Replacements in a minibinder against a bacterial VWFA domain-containing protein

The starting design is a helical minibinder of 84 residues, set against a loop-rich face of a bacterial VWFA domain-containing protein. All structures and binding effects here are computed predictions, not experimental measurements.

Target: MGGGRFSNDAYARLRKSKDYSNKSREEIFTSRQIDPEMDPTKALVRESRDSEEHPETVSIIVALDVTGSMGFVPEHIVKEALPDLIGSLMEAGIEDPQVLFLGIGDFIYDSAPLQVGQFESSAELLDRWLTRVYLEGGGGGNNQEGYNLAHLFAARHTSIDCWEKRQQKGFLFTIGDEPVFPTIPAEIIKRYTCTDEAETITTEAIIKEAQETYNVFHMHLEHNEWSKQIRRKGDWKALLGDNYIEIPDYKTVAKRIAEVVIQNHKPSTATQTTSNSTDVDVENML

Starting design: MDFSDFSAEEQEFMLSFIAAFRDDDGDFDEDEEEQLRRRFRERMRDANGDGDGDDDEFTEEDEEFLERFLEFYEEYMARRRARR

Predicted starting complex, target first:
């Protein structure tokens, strides 16, 4: 809000954006099939690139379980929590975040078990993918989920400058309240990714592939008594160790992502200060 | 019956089998069930590593697994039909 007055046009755009967030978002989340621009069979590679405006990007993948088994929780996360993620990352100290949203489902039950956005540097652009995701309902009940499609996509279908130019790993977060399937069958890889020749792979193996370029995390939502049960947590702790994180309040997920990223990101040497020159920084900011 | 009620080895076999034979268009009927039973037994024999086709190797436990799978699969197809 600088020192000047808003023009009528600027104020109208701000008002329209707020109306879009509050009302039209519910109406927009009525998709009945995968959006063609989110079709993973057409997504050979998603790219996260430095630019003049964003010279040292940090690549972050957020893979949300969008199945109906969690009730309204996926809708709340998409509508309310994730739209603030870019801002939360910047407030935490990540200057150039680039966020890719993935929708994850049950590749046994669902018609759209993988939905892929684009790496985006702005909250507005990220929100476009969030509002277009197909929130495929129905119920597998106590089924495992295809989170390992996110690991495969990150490992095999992304190319990120933070790794390729600076050897700084990106971040991959899977979010849900279910165990992961133990494998990805070759037929599922062919059906739901841009892959000509596929081999069945174990979840352990595909996580290890993703870990070559990403810090890999799972955020287990404990939003009800069911999701707190040990059987709902499956093998996540064994697969990820300390990178398995329990989230008792799903409304905090964007803040928790930002905290994890800042705690684990190793900035370039140009941003590090090792000398005695900067002990008074906090007092100057207020 | 849920997928998580099966053992890890059973889940791997079922995932591979469903991925190979799932038909998103069709209803689950008696002809499809009979075909699934045949293909399940064929794949089970291959997974057991013998490949000689000896019926002695399809145990009572294997038959019970097939019946549990079909109960699961029928529920799975009914849920998919309920979505249209």
């Amino acid at each position: 809000m600088g020192g000047g007055r808003f023009s009528n046009d600027a104020y109208a755009r701000l008002r329209k954006s707020k109306d879009y967030s509050n009302k039209s978002r519910e109406e927009i989340f009525t998709s009945r099939q995968i959006d063609p621009e989110m079709d993973p069979t057409k997504a050979l590679v998603r790219e996260s690139r430095d630019s003049e405006e964003h010279p040292e990007t940090v690549s972050i993948i957020v893979a949300l379980d969008v199945t109906g088994s969690m009730g309204f929780v996926p809708e709340h996360i998409v509508k309310e929590a994730l739209p603030d993620l870019i801002g939360s990352l910047m407030e935490a100290g990540i200057e150039d975040p680039q966020v890719l949203f993935l929708g994850i489902g049950d590749f046994i039950y669902d018609s759209a078990p993988l939905q892929v956005g684009q790496f985006e540097s702005s909250a507005e652009l990220l929100d476009r993918w969030l509002t277009r995701v197909y929130l495929e309902g129905g119920g597998g009940g106590n089924n495992q989920e295809g989170y390992n499609l996110a690991h495969l996509f990150a490992a095999r279908h992304t190319s990120i400058d933070c790794w390729e130019k600076r050897q700084q790993k990106g971040f991959l977060f899977t979010i849900g309240d279910e165990p992961v399937f133990p494998t990805i069958p070759a037929e599922i890889i062919k059906r739901y990714t841009c892959t000509d020749e596929a081999e069945t792979i174990t979840t352990e193996a595909i996580i290890k592939e993703a870990q070559e370029t990403y810090n890999v995390f799972h955020m287990h939502l404990e939003h009800n008594e069911w999701s707190k049960q040990i059987r709902r947590k499956g093998d996540w702790k064994a697969l990820l160790g300390d990178n398995y994180i329990e989230i008792p309040d799903y409304k905090t997920v964007a803040k928790r992502i930002a905290e994890v990223v800042i705690q684990n990101h190793k900035p370039s040497t140009a941003t590090q200060t090792t000398s005695n020159s900067t002990d008074v920084d906090v007092e100057n900011m207020l | 019956m849920d997928f998580s009620d099966f053992s890890a080895e059973e889940q791997e076999f079922m995932l591979s089998f469903i991925a190979a034979f799932r038909d998103d268009d069709g209803d689950f009927d008696e002809d499809e069930e009979e075909q699934l039973r045949r293909r399940f037994r064929e794949r089970m024999r291959d997974a057991n590593g013998d490949g000689d086709g000896d019926d002695d190797e399809f145990t009572e436990e294997d038959e019970e697994f097939l019946e549990r799978f079909l109960e699961f699969y029928e529920e799975y197809m009914a849920r998919r039909r309920a979505r249209r």

Residues numbered above 84 always belong to the target. The binder's F3 rests on target F181, and helix 1 lays L15, I18 and A19 across a hydrophobic patch formed by I108, F181, P182, P185 and I188. Just beyond that helix, R22 hydrogen-bonds to Y192 and the I108 backbone. Helix 3 brings Y76 and R80 against Y109, while R83 forms salt bridges with D110 and E136. Each round modifies the best design so far, called the reference.

1. With F3L/R80K, the binder is predicted to grip the target better. L3 keeps the phenylalanine's contact with target F181 and adds Q144 and P182. K80 gives up the arginine's hydrogen bond to the Y109 backbone but pairs with the acidic D106 and E145. Either packing or charge pairing could explain the gain, and both replacements enter the reference.

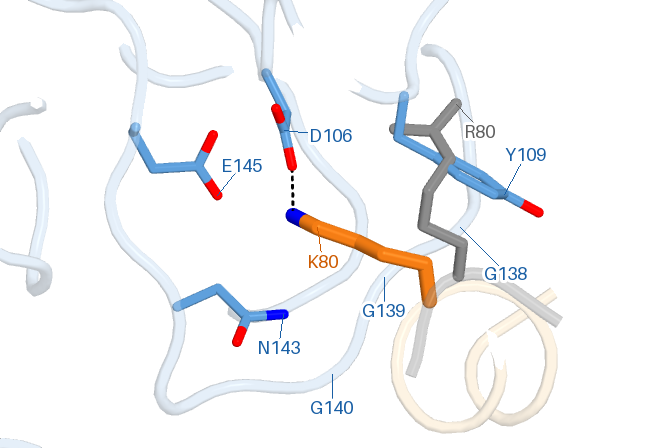
R80K near target D106, Y109 and E145, with the old binder overlaid on the new pose, the old side chain gray, the new one orange and target residues blue. Dashes in these pictures mark polar contacts in a single prediction; the text goes by what most predictions agree on, which may be fewer bonds.

2. Introduced into the reference, L3Q is a large setback for predicted binding. The leucine lies against target Q144, F181 and P182, whereas the glutamine variant cannot be placed reliably. A long polar side chain probably suits the phenyl and proline rings poorly. L3 stays.

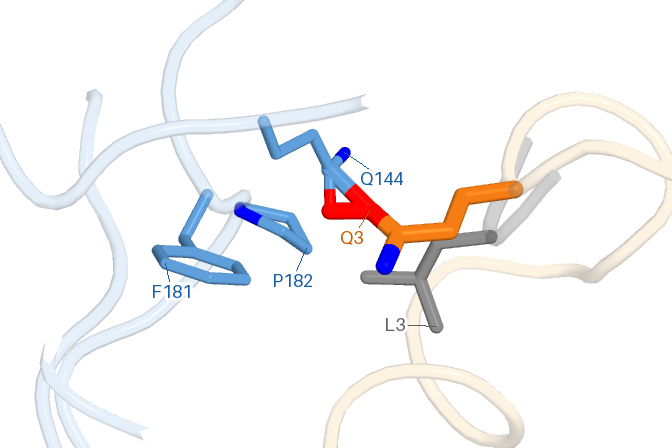
L3Q beside target Q144, F181 and P182.

3. The Q11W/D23W/Y76L variant loses predicted affinity. In the reference, Q11 touches target P182, D23 pairs with R191, and Y76 hydrogen-bonds to D106. The variant has no dependable pose, so the added bulk, lost charge and missing hydroxyl all remain suspects. It is set aside.

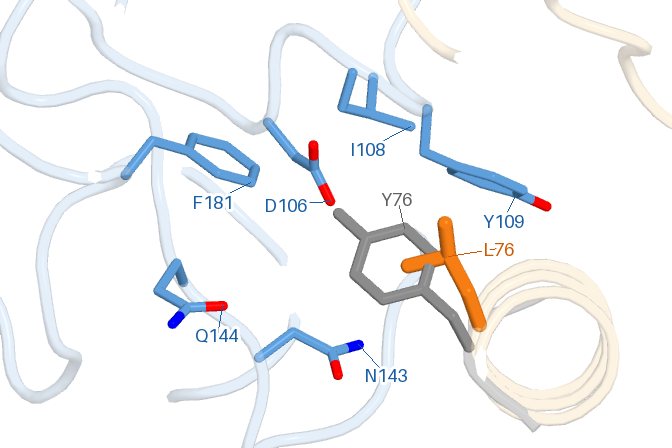
Y76L, overlaid on the earlier pose, near target D106, I108 and N143.

4. With L15E, the modelled grip is far worse. L15 sits among target I108, F181 and P182, and no convincing complex emerges with glutamate there. Burying a carboxylate among nonpolar groups likely strips away its water without supplying a partner. The leucine is kept.

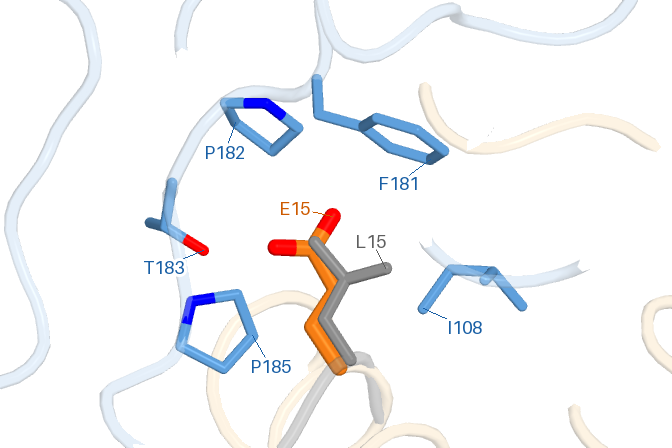
L15E, overlaid on the earlier pose, among target I108, F181 and P182.

5. Introducing D23N/Y76V/M77A is a setback for computed binding. It neutralizes the binder's partner for R191, removes the hydroxyl directed at D106, and shortens the side chain lying on Y109. Any of these losses might matter, but the variant's placement is uncertain. The reference stands.

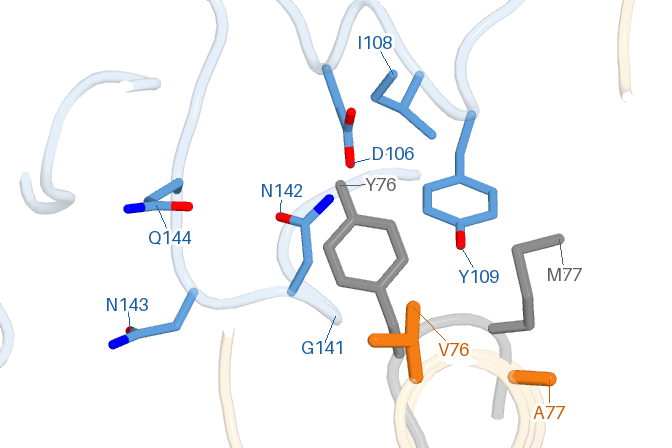
Y76V/M77A near target D106, I108 and Y109.

6. The Q11W/E12L/A19F/R22N variant suffers a large loss of predicted affinity. In the reference, Q11 and E12 touch target P182 and T200, A19 fits against I188, and R22 hydrogen-bonds to the I108 and Y109 backbone. Phenylalanine may crowd the alanine's site and asparagine may fall short of that backbone, though there is no trustworthy pose to check. None is retained.

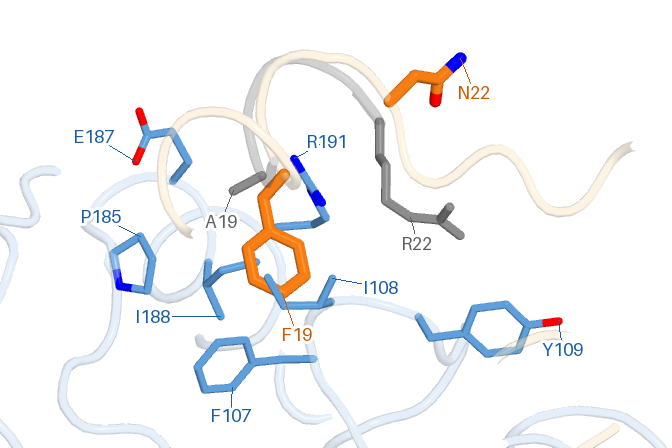
A19F/R22N, overlaid on the earlier pose, near target I108, Y109, I188 and R191.

7. With L3F/R43M/K80R, the binder is expected to hold the target less well. This reverses round 1 and removes the salt bridge from binder R43 to target E187, leaving no clear binding arrangement. The result agrees with the earlier preference for L3 and K80 together, but does not isolate R43M. The reference is unchanged.

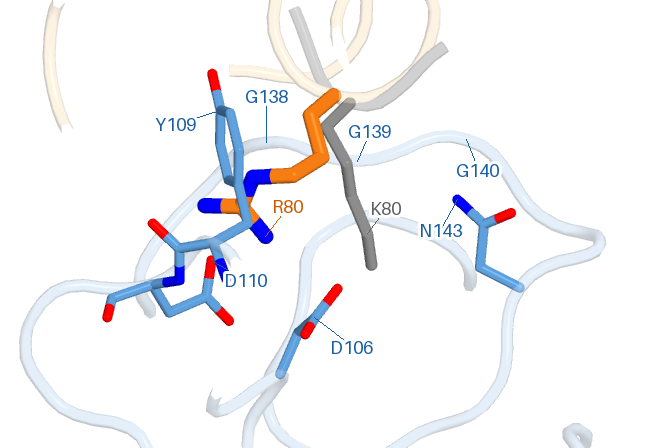
K80R, overlaid on the earlier pose, near target D106, Y109 and N143.

8. Introduced together, A20P/Y76F/R83M are a major setback for modelled binding. A20 only grazes target E187, but proline could distort the end of helix 1. Phenylalanine cannot make Y76's hydrogen bond to D106, and methionine replaces an arginine lying along G138 to G140. Without a reliable pose the cause stays open, and the variant is dropped.

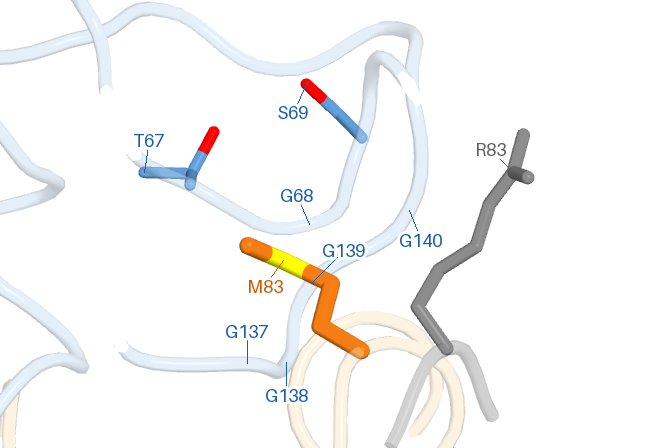
R83M, overlaid on the earlier pose, beside target G137 to G140.

9. The S16E/D23N/Y76V/M77A variant roughly keeps its predicted affinity. The pose shifts, with N23 and A77 making no lasting contact and V76 resting on target Y109. Where S16 hydrogen-bonds to E187, E16 lies on P185 and bonds to T200. Only S16E separates this variant from that of round 5, so it appears to offset the other replacements. The reference stays.

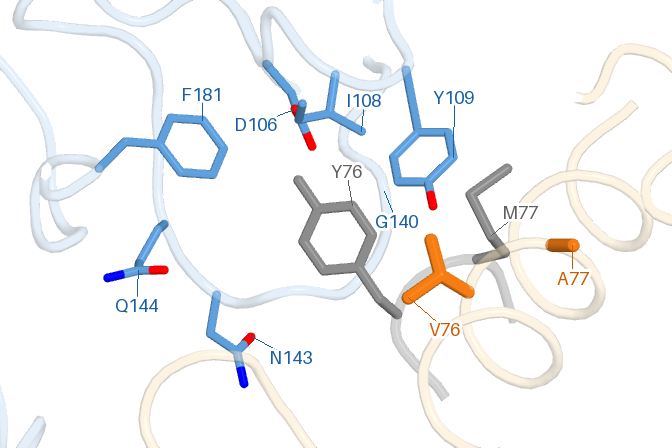
Y76V/M77A beside target I108, Y109 and N143.

10. With D2Y/I18Y/M77L/K80Q, the computed grip is much weaker. D2 is peripheral, but I18 and M77 lie against target I108 and Y109, and K80 pairs with D106 and E145. Crowding at position 18 or the lost positive charge could be responsible, although no well-defined complex is available to judge from. Nothing carries forward.

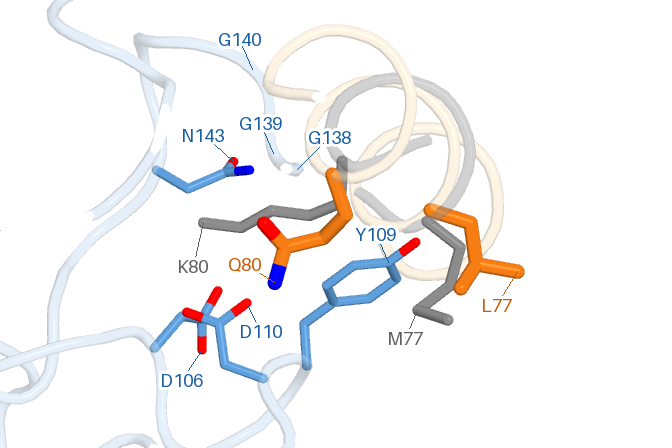
M77L/K80Q, overlaid on the earlier pose, near target D106, Y109 and N143.

11. Introducing L3T/L15I/R79H/R83Q is about neutral for predicted binding. In a shifted pose, T3 still touches target F181 and hydrogen-bonds to N142 and Q144, so polarity alone seems not to explain round 2. I15 stays on the hydrophobic patch, reaching F107, P185 and I188. Position 79 trades N142 and N143 for Y109 and G140, while Q83 makes only glancing contacts. Gains and losses may cancel, and the reference is retained.

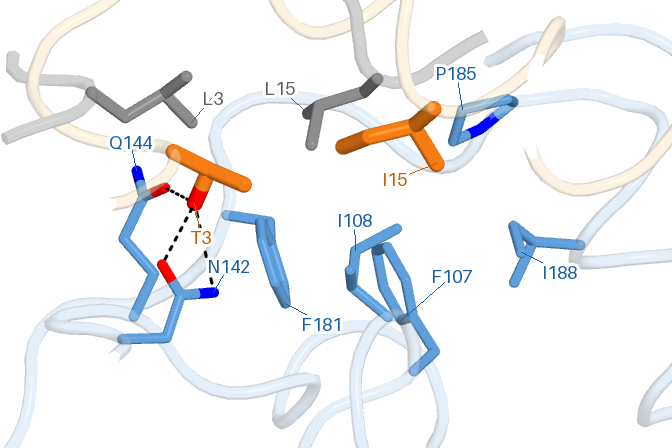
L3T/L15I among target F107, I108, N142, Q144 and F181.

12. The E12I/Y76V variant loses modelled affinity. E12 touches target T200 in the reference, while Y76 spans D106, I108 and N143. Valine has neither the tyrosine's reach nor its hydroxyl, a plausible cost, but the pose is unresolved and the replacements cannot be separated here. The pair is set aside.

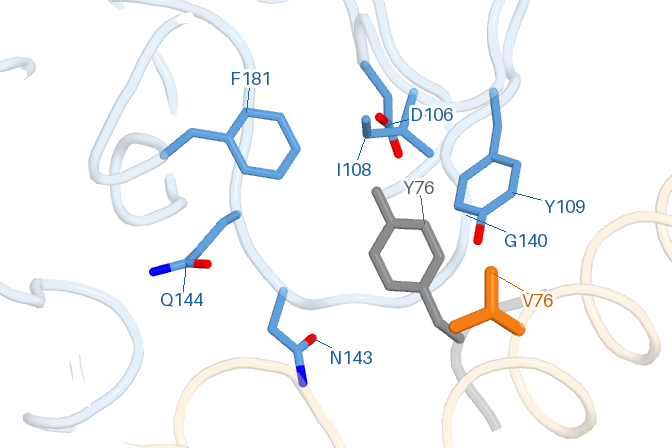
Y76V near target D106, I108 and N143.

13. With D2A/A8L/R79V, the binder is predicted to grip better. A2 loses faint contacts with target N142 and R232, L8 newly brushes P182, and V79 exchanges the arginine's hydrogen bond to N143 for a light touch on G140 and G141. These contacts do not readily explain the gain. All three join the reference.

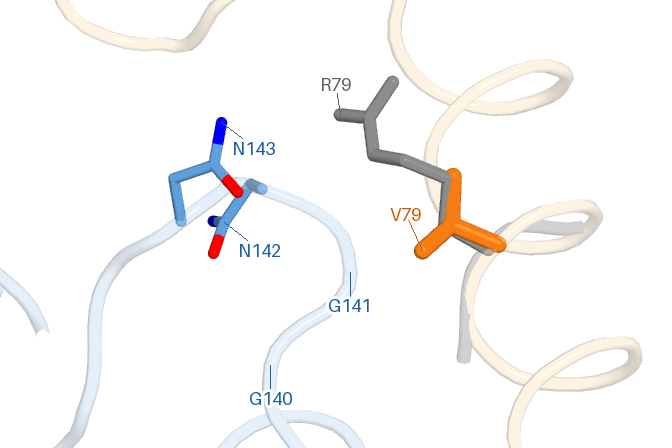
R79V beside target G140 to N143.

14. Introduced alone, S16E is an improvement for computed binding. The hydrogen bond moves from target E187 to T200, as in round 9, suggesting that the longer side chain reaches a more useful partner. The accompanying shift in pose may also contribute: L8 settles on P182, and V79 and R83 on Y109, although L3 leaves Q144 and D23 loses its salt bridge to R191. E16 is adopted.

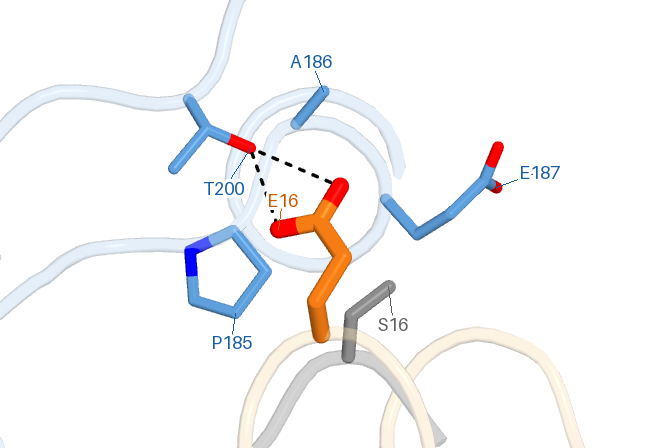
S16E near target P185, E187 and T200.

15. The R22D/Y76V/K80W variant loses predicted affinity. R22 sits near the like-charged target R191, yet aspartate finds no stable contact there. V76 still touches I108 and Y109 but loses the hydrogen bond to the I108 backbone, which W80 now makes in place of the lysine's packing on Y109. R83 also lets go of Y109, G138 and G139, so a loosened end of helix 3 may contribute. The reference stands.

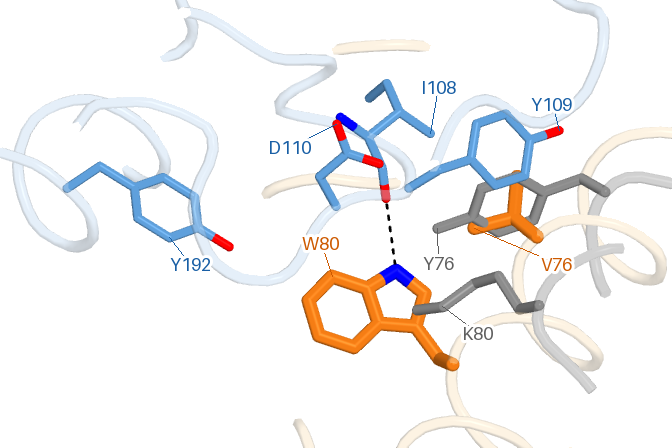
Y76V/K80W near target I108, Y109 and D110.

16. With E12I/M44L/D56A/L70V, the modelled grip is better. I12 keeps the glutamate's contact with target T183 but not P182, and the other replacements make no persistent target contact. Elsewhere, E16 meets P185, R22 bonds to the D110 backbone, and D23 regains its salt bridge to R191. Changes within the binder may improve its seating, but no single replacement can be credited. All are kept.

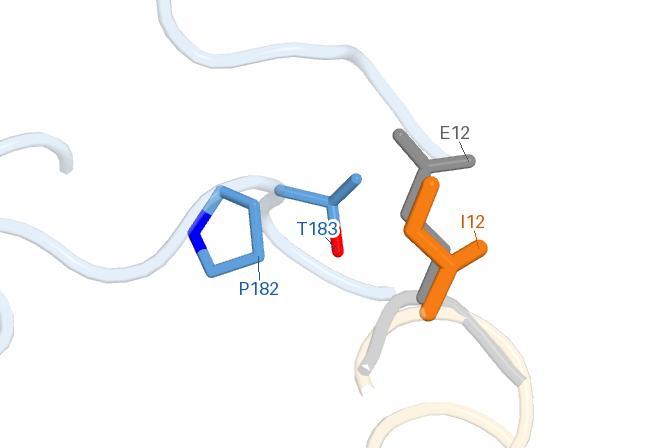
E12I beside target P182 and T183.

The best design is that of round 16, predicted to bind far better than the start and with a confidently modelled interface. It carries D2A/F3L/A8L/E12I/S16E/M44L/D56A/L70V/R79V/R80K.

Final design: MALSDFSLEEQIFMLEFIAAFRDDDGDFDEDEEEQLRRRFRERLRDANGDGDGDDAEFTEEDEEFLERFVEFYEEYMAVKRARR

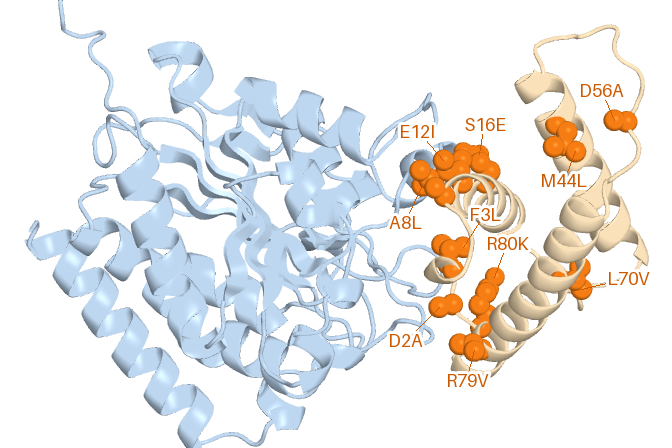
The final complex, with the target pale blue, the binder pale orange and side chains that differ from the start as orange spheres.

The predictions favor a binder that covers target I108, F181, P182, P185 and I188 with nonpolar side chains of modest size. Leucines at binder positions 3 and 15 have the clearest support, although threonine and isoleucine, respectively, are tolerated in one combination. I18 and A19 complete that surface. At its rim, the best-supported gain is a glutamate at 16 reaching T200, with R22 bonding to target backbone and D23 pairing with R191.

On helix 3, the favored arrangement gathers Y76, V79, K80 and R83 around target Y109, with the binder's tyrosine supplying a hydrogen bond and R83 meeting the acidic D110 and E136. The predictions argue most directly against glutamine at 3 and a negative charge at 15. Replacing Y76 or R22, adding aromatic bulk at 11, 18 or 19, or putting proline at 20 never accompanies a gain, though that evidence comes only from combined replacements.